Changing a minibinder against a carrier domain-containing protein, round by round

The target is a carrier domain-containing protein from Actinomycetes, and the sequence shown may be only one domain of it.

Target sequence: MTTTTPLVEQLRALPRPERRSRVEELARTEFRTALLMSEDEDVPLDQNYFDLGLTSLRVTEIKQRLEAQLGCAIDTAVLFAVPTLGRLVEYLQNEILPKLTGEATAAQPKAASTVPAGRKALVTDLLNDLYKD

Starting binder, a minibinder of 82 residues: SAEELRSRMADVLLDELARTANARPLSLREIDRASKRIARGFVRRFRRELGVSARKRARLAEDLANLLFPFFLPDKERRAAQ

Predicted complex (target, then binder):
């Protein structure tokens, strides 16, 4: 379900490369704010944001704010399966933005990186990692 | 075996999660509290079997809480089926 918001109207008025940049800036701003970073600081794209100090509650609140601004649902699995800003930006640019602007979706990114492991496997993997240096 | 033990420990954890998630609807703040409670209880219950320092147990509790949190949330497949 999508809803047109003021941000979506702005995105539709922009050239395609600027749409991507605007969406990236949106996500970066949310994470910078949540991490109490200044405007001059960069959030690492490839670092696990739980290791940067975010909690699952804060990440879910970011998701909700992004959904409100974009007027559409964001897949929770994206935020928790590979919990990095880079993965979220990639998802917003390639999966969400085309839906918001009426563009045909290009060939989807390979879904192999988003295939969820079973819950039990995730737990046992975490337990096994405890004993690694 | 250690693999068998960890598999049974994972089953205990996931059974508790399922019982908590199925008992009643939870708000995000309740999910946050429940995921932390379940993770900490697991680490305490299996302190002996884990056999690691208190610092490592505290880190495991944090990592488990973050892992469990999204398990309480509706997934895309369940919403699509409705």
């Amino acid at each position: 379900m999508t809803t047109t918001t003021p941000l979506v109207e702005q995105l539709r008025a922009l050239p395609r490369p600027e749409r991507r940049s605007r969406v990236e800036e949106l996500a970066r701003t949310e994470f910078r704010t949540a991490l109490l970073m200044s405007e001059d600081e960069d959030v690492p794209l490839d670092q696990n944001y739980f290791d940067l100090g975010l909690t699952s509650l804060r990440v879910t609140e970011i998701k909700q704010r992004l959904e409100a601004q974009l007027g559409c649902a964001i897949d929770t699995a994206v935020l928790f399966a590979v919990p990095t800003l880079g993965r979220l930006v990639e998802y917003l640019q390639n999966e969400i933005l085309p839906k918001l602007t009426g563009e045909a979706t290009a060939a989807q990114p390979k879904a192999a990186s988003t295939v969820p492991a079973g819950r039990k496997a995730l737990v046992t993997d975490l337990l096994n990692d405890l004993y690694k240096d | 075996s250690a693999e068998e033990l960890r598999s049974r420990m994972a089953d205990v954890l996931l059974d508790e999660l399922a019982r908590t998630a199925n008992a009643r609807p939870l708000s995000l703040r309740e999910i946050d509290r429940a995921s932390k409670r379940i993770a900490r209880g697991f680490v305490r219950r299996f302190r002996r079997e884990l056999g690691v320092s208190a610092r490592k147990r505290a880190r495991l509790a944090e990592d488990l809480a973050n892992l469990l949190f999204p398990f309480f949330l509706p997934d895309k497949e369940r919403r699509a089926a409705q």

The structures and the outcome of every change described here are computed, inferred from how a structure prediction model judges the interface, and nothing has been measured.

In the first round, two changes enter helix 3 of the binder together, K56Y and F69T. Their consequence for complex formation with the target is a large predicted loss, so the parent sequence, meaning the best design so far, remains the starting one. In the parent, binder K56 hydrogen-bonds through its side chain to the backbone of target L130, while binder F69 lies against target S56, L57, T60 and F80. The model no longer places the variant with confidence, so no new contacts can be read. Threonine is smaller and more polar than phenylalanine, which probably costs nonpolar contact, but the pair cannot be separated.

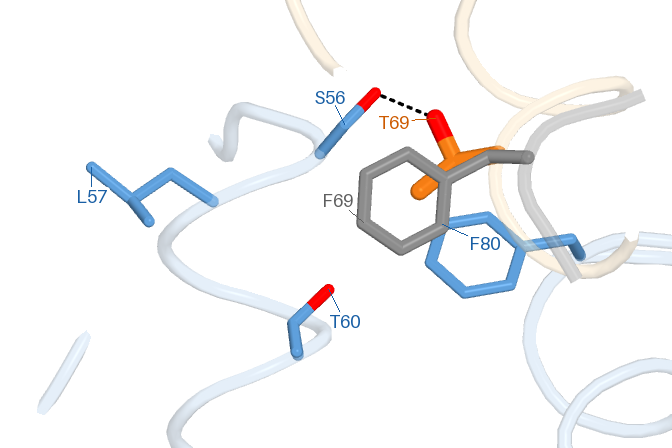
F69T on the binder, near target residues S56, L57, T60 and F80, with the old side chain in gray, the new one in orange and the target's residues in blue. Dashes in these pictures mark polar contacts in a single prediction; some don't hold up in repeat predictions, and the text doesn't count them.

The second round pairs D63Q with L67M, both in helix 3. Together they are likely, relative to the parent sequence, to be strongly detrimental to binding the target, and neither is kept. In the parent, binder D63 touches target L126, and binder L67 sits against target L122 and V123. The variant has no reliable predicted placement. Methionine is still nonpolar, so the parent's contacts alone do not explain so large a drop, nor do they show which change matters more.

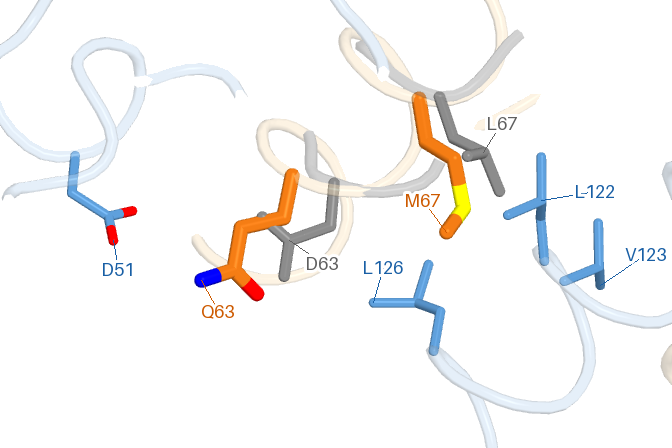
L67M and D63Q on the binder, with target residues D51, L122, V123 and L126.

The third round makes one change in helix 3, P70Y. Regarding the target, the variant is predicted to be about as good a binder as the parent sequence, which stays in place. Binder P70 touches only target F80, whereas Y70 also reaches target T76 and A77. The larger aromatic side chain probably accounts for the wider contact, yet that contact brings no predicted advantage by itself.

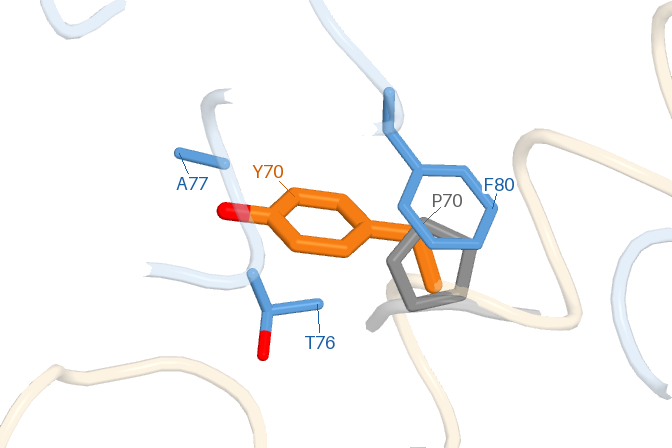
P70Y on the binder, with target residues T76, A77 and F80.

The fourth round combines T20I in helix 1 with P70F in helix 3. Predicted affinity for the double variant stays about the same, and the parent sequence is unchanged. Binder residue 20 has no steady contact with the target before or after. Binder F70 gains the same neighbors that tyrosine did, target T76 and A77 beside F80, while binder L60 loses its contact with target L126. That loss may offset some of the gain, though the balance is uncertain.

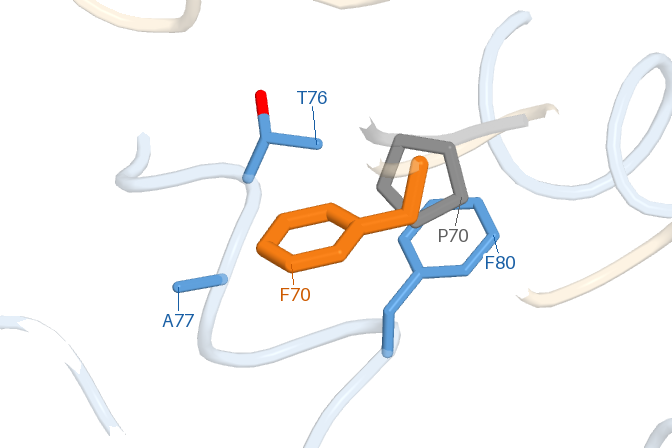
P70F on the binder, with target residues T76, A77 and F80.

The fifth round tests F71N, again in helix 3. For this variant, binding to the target probably deteriorates, and the parent sequence stands. Binder F71 lies against target R119 and L122, and its backbone hydrogen-bonds to R119. N71 keeps a hydrogen bond and contact with R119 but loses L122. Elsewhere, binder D32 and F69 both lose contact with target L57. Asparagine has no aromatic ring and offers much less nonpolar surface, a likely reason for the loss.

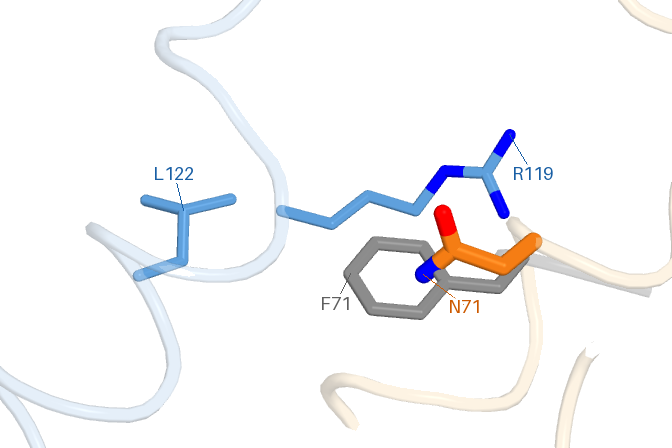
F71N on the binder, with target residues R119 and L122.

The sixth round tests L67F alone in helix 3. The consequence for complex formation with the target is a large predicted loss, and the change is dropped. Binder L67 normally sits against target L122 and V123, but the variant's placement is too uncertain to show what F67 would touch. Both side chains are nonpolar, so size is the likelier problem: phenylalanine is bulkier and may not fit where leucine does.

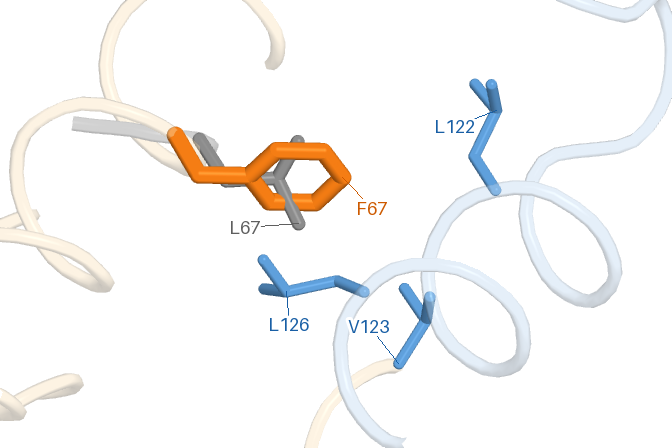
L67F on the binder, with target residues L122, V123 and L126.

The seventh round tests D63M in helix 3. The change is likely, relative to the parent sequence, to be neutral for binding the target, so the parent sequence is retained. Binder D63 touches target L126, and M63 does the same. Methionine is nonpolar, like the leucine it meets, yet replacing the charged aspartate brings no predicted benefit.

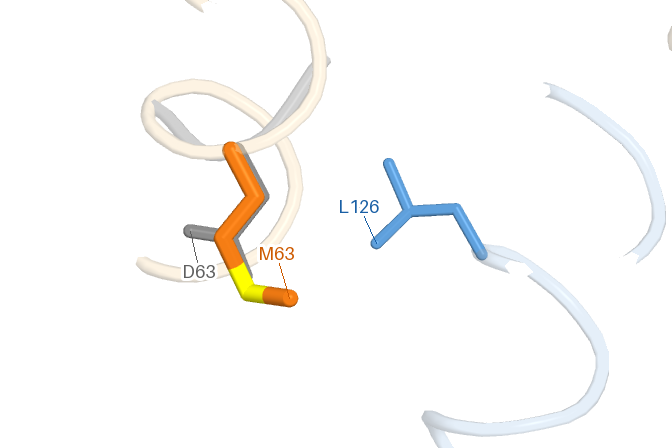
D63M on the binder, with target residue L126.

The eighth round joins D63R to L67F in helix 3. Regarding the target, the double variant is predicted to be a worse binder than the parent sequence, which is kept. The model does place this one. Binder R63 still touches target L126 and adds a salt bridge to target D129, and F67 keeps contact with target L122 and V123. Binder L28 and L73 gain contacts with target L57 and T60. Against that, binder R59 loses its salt bridge with target D51, F69 loses target F80, and the F71 backbone loses its hydrogen bond to target R119. The bulk of F67 may disturb these neighbors, though the two changes are not separated here.

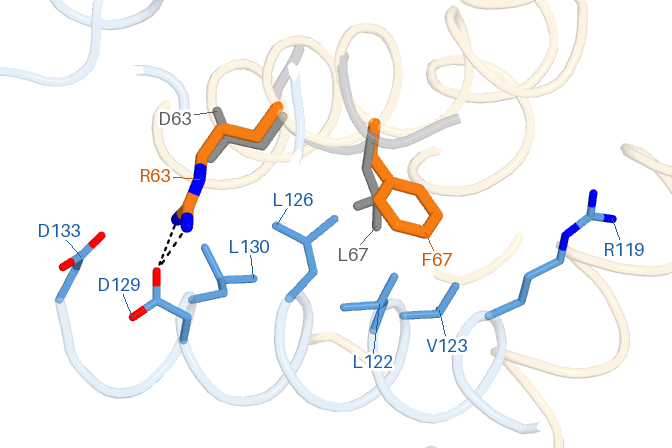
L67F and D63R on the binder, with target residues R119, L122, V123, L126, D129, L130 and D133.

The ninth round moves to helix 1 with L13R. Predicted affinity for the variant goes down sharply, and L13 stays. In the parent sequence this binder leucine lies against target V123. The arginine variant has no dependable pose. A long, positively charged side chain is a poor match for a small nonpolar valine, which is a plausible reason for the loss.

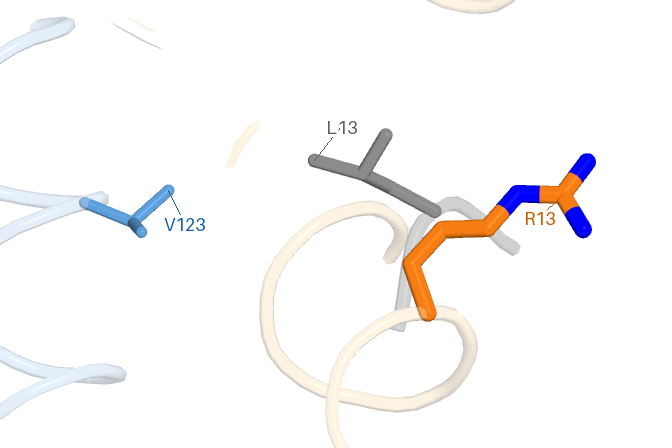
L13R on the binder, with target residue V123.

The tenth round changes D32H in helix 2 and F71Y in helix 3. For the double variant, binding to the target probably deteriorates by a large margin, and neither change is carried forward. Binder D32 touches target L57, while F71 lies against target R119 and L122 and hydrogen-bonds to R119 through its backbone. With no trustworthy model of the variant, its contacts cannot explain the result. Tyrosine retains an aromatic ring and histidine removes a negative charge, but blame cannot be assigned to either.

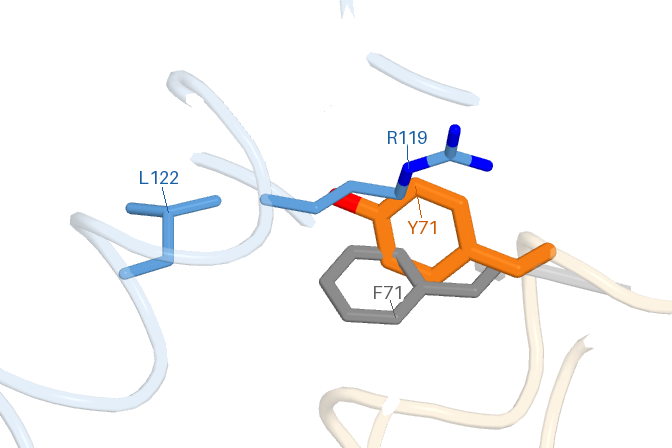
F71Y on the binder, with target residues R119 and L122.

The eleventh round changes S7A in helix 1. Its consequence for complex formation with the target is a large predicted loss, so serine remains. Binder S7 hydrogen-bonds to target K120. Alanine's side chain cannot form a hydrogen bond, which probably contributes, although the variant's own interface is not confidently modelled.

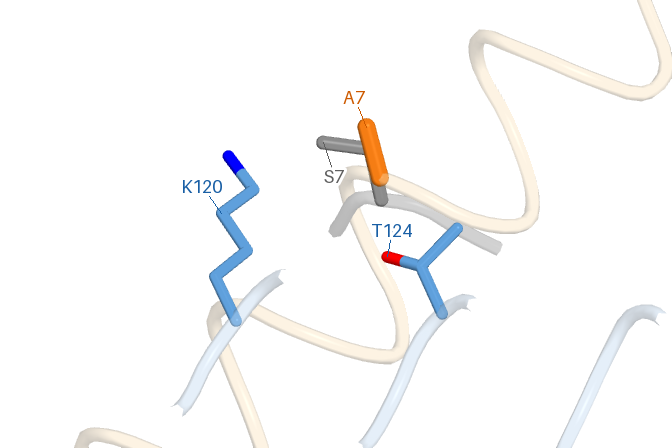
S7A on the binder, with target residues K120 and T124.

The twelfth round changes F69V in helix 3. This is likely, relative to the parent sequence, to be detrimental to binding the target, and F69 is kept. Binder F69 lies against target S56, L57, T60 and F80, but V69 keeps only S56. Binder L73 picks up target T60, while L14 loses V123, L28 loses T60, and N66 loses its hydrogen bond to S56. Valine is nonpolar but much smaller, so lost contact area is the likely reason.

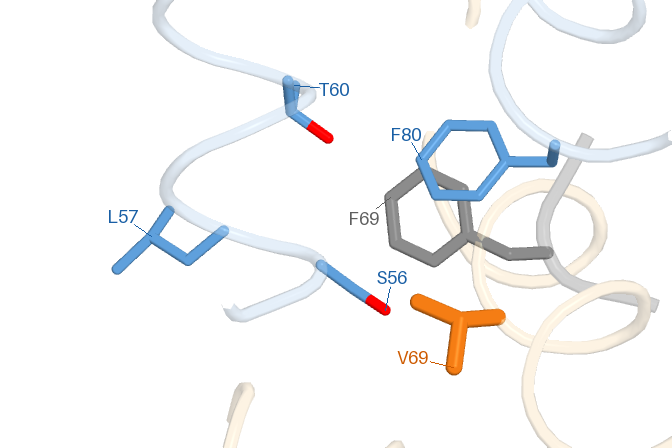
F69V on the binder, with target residues S56, L57, T60 and F80.

The thirteenth round combines D32L in helix 2 with R59F in helix 3. Regarding the target, the double variant is predicted to be a far worse binder than the parent sequence, which stays. Binder D32 touches target L57, and binder R59 forms a salt bridge with target D51. The new pose is not confident. Phenylalanine has no charge to pair with D51, a possible cause, but the effect of D32L is not isolated.

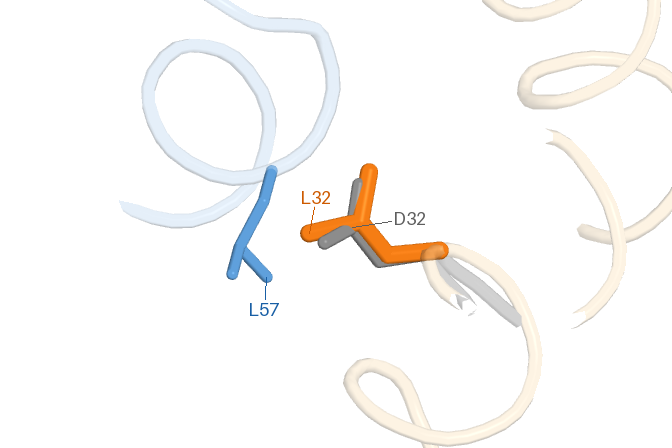
D32L on the binder, laid onto the earlier design's pose, with target residue L57.

The fourteenth round pairs N66H with P70Y in helix 3. Predicted affinity for the double variant goes up, and both changes enter the parent sequence. Binder H66 keeps what N66 has, contact with target F50 and a hydrogen bond to target S56. Y70 extends contact from target F80 to T76 and A77. Binder R78 now sits near target R119, a pairing of like charges that should not help. P70Y alone was neutral, so the gain may depend on H66 or on the combination; N66H alone is untested.

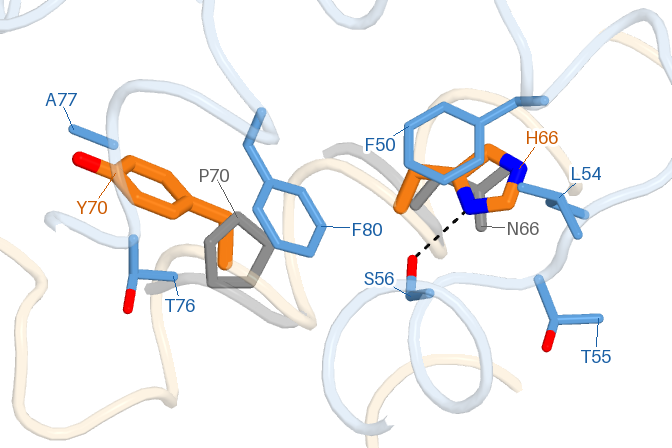
N66H and P70Y on the binder, with target residues F50, L54, T55, S56, T76, A77 and F80.

The fifteenth round changes P74V in helix 3. For this variant, binding to the target probably improves by a large margin, and V74 joins the parent sequence. Binder P74 has no steady target contact, and V74 makes only marginal ones with target T76 and R119. The neighbors change more: binder L73 now meets target T60 and T76, and D75 forms a salt bridge with R119. Proline fits poorly inside a helix, so removing it may let these neighbors settle better.

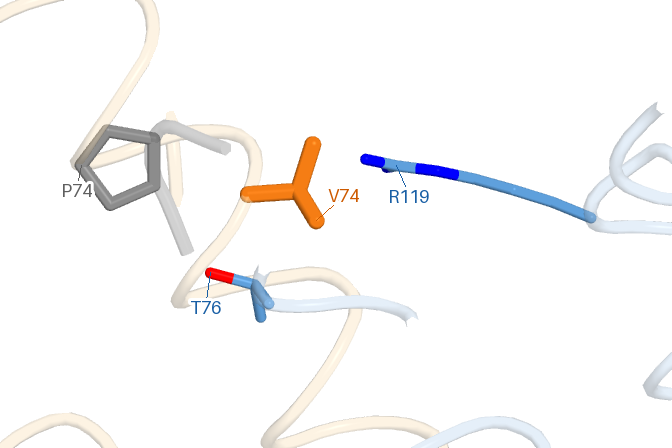
P74V on the binder, with target residues T76 and R119.

The sixteenth round joins F71Y to R78K in helix 3. The consequence for complex formation with the target is no predicted difference, and the parent sequence stays. Binder Y71 keeps target R119 but loses L122 and the backbone hydrogen bond. K78 no longer sits near R119, and binder L73 loses target F80. Relief of the like-charge pairing may offset the lost contacts.

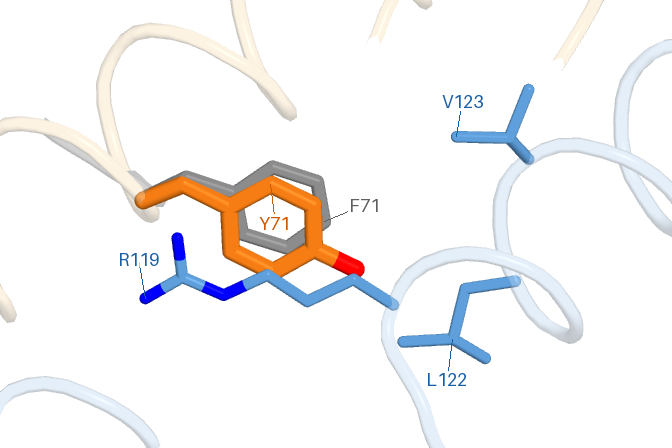
F71Y on the binder, with target residues R119, L122 and V123.

The seventeenth round combines A10E in helix 1 with F42Y in helix 2. Together they are likely, relative to the parent sequence, to be neutral for binding the target, and neither is adopted. Binder A10 touches target K120 and V123; E10 adds T124 and L127, with a hydrogen bond to T124. Y42 retains only a slight contact with L127. Binder S7 and K56 gain contacts with K120 and L130, while R6, L14 and L73 lose contacts with L127, V123 and F80. These gains and losses may roughly cancel.

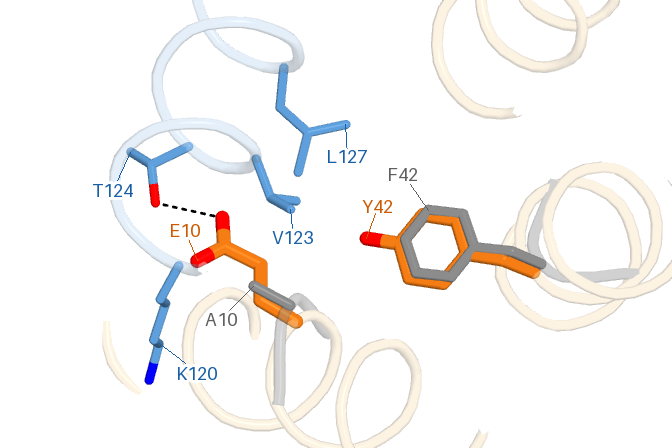
A10E and F42Y on the binder, with target residues K120, V123, T124 and L127.

The overall best is therefore the starting design with N66H, P70Y and P74V, predicted to bind far better than the start.

Final binder: SAEELRSRMADVLLDELARTANARPLSLREIDRASKRIARGFVRRFRRELGVSARKRARLAEDLAHLLFYFFLVDKERRAAQ

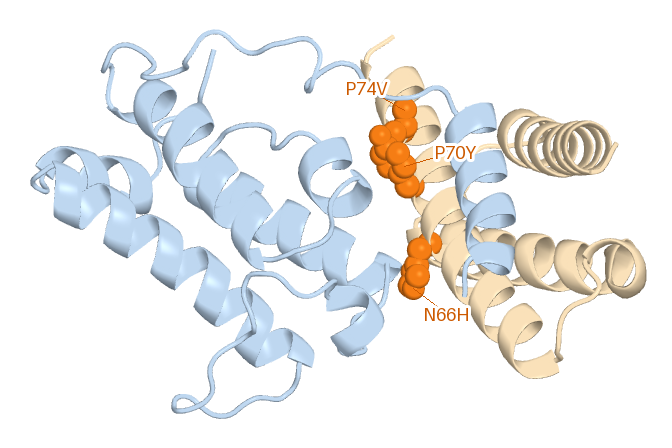
The whole final complex, with the target in pale blue, the binder in pale orange and the side chains that differ from the start as orange spheres.

What this target wants, as far as the predictions show, is mainly a well-fitted helix 3 supported by helix 1. At binder position 69 they favor a large aromatic side chain against target S56, L57, T60 and F80; valine is worse, and threonine fails alongside K56Y. At 67 they favor leucine against L122 and V123, since phenylalanine loses both times; methionine's part is unclear. At 71 an aromatic ring looks preferable to asparagine, with tyrosine tolerated in one pairing but not another. Position 70 accepts an aromatic side chain near T76, A77 and F80, though its benefit appears only alongside H66. Valine is strongly preferred to proline at 74.

In helix 1, the predictions favor a small hydrogen-bonding serine at 7, facing K120, and a nonpolar leucine at 13, facing V123. Position 63 is more forgiving, at least of methionine. Keeping R59 opposite D51 seems prudent, though its replacement was never tested alone. The things to avoid are charge against V123, shrinking the aromatic at 69, extra bulk at 67, and the assumption that more contacts must mean a better predicted binder.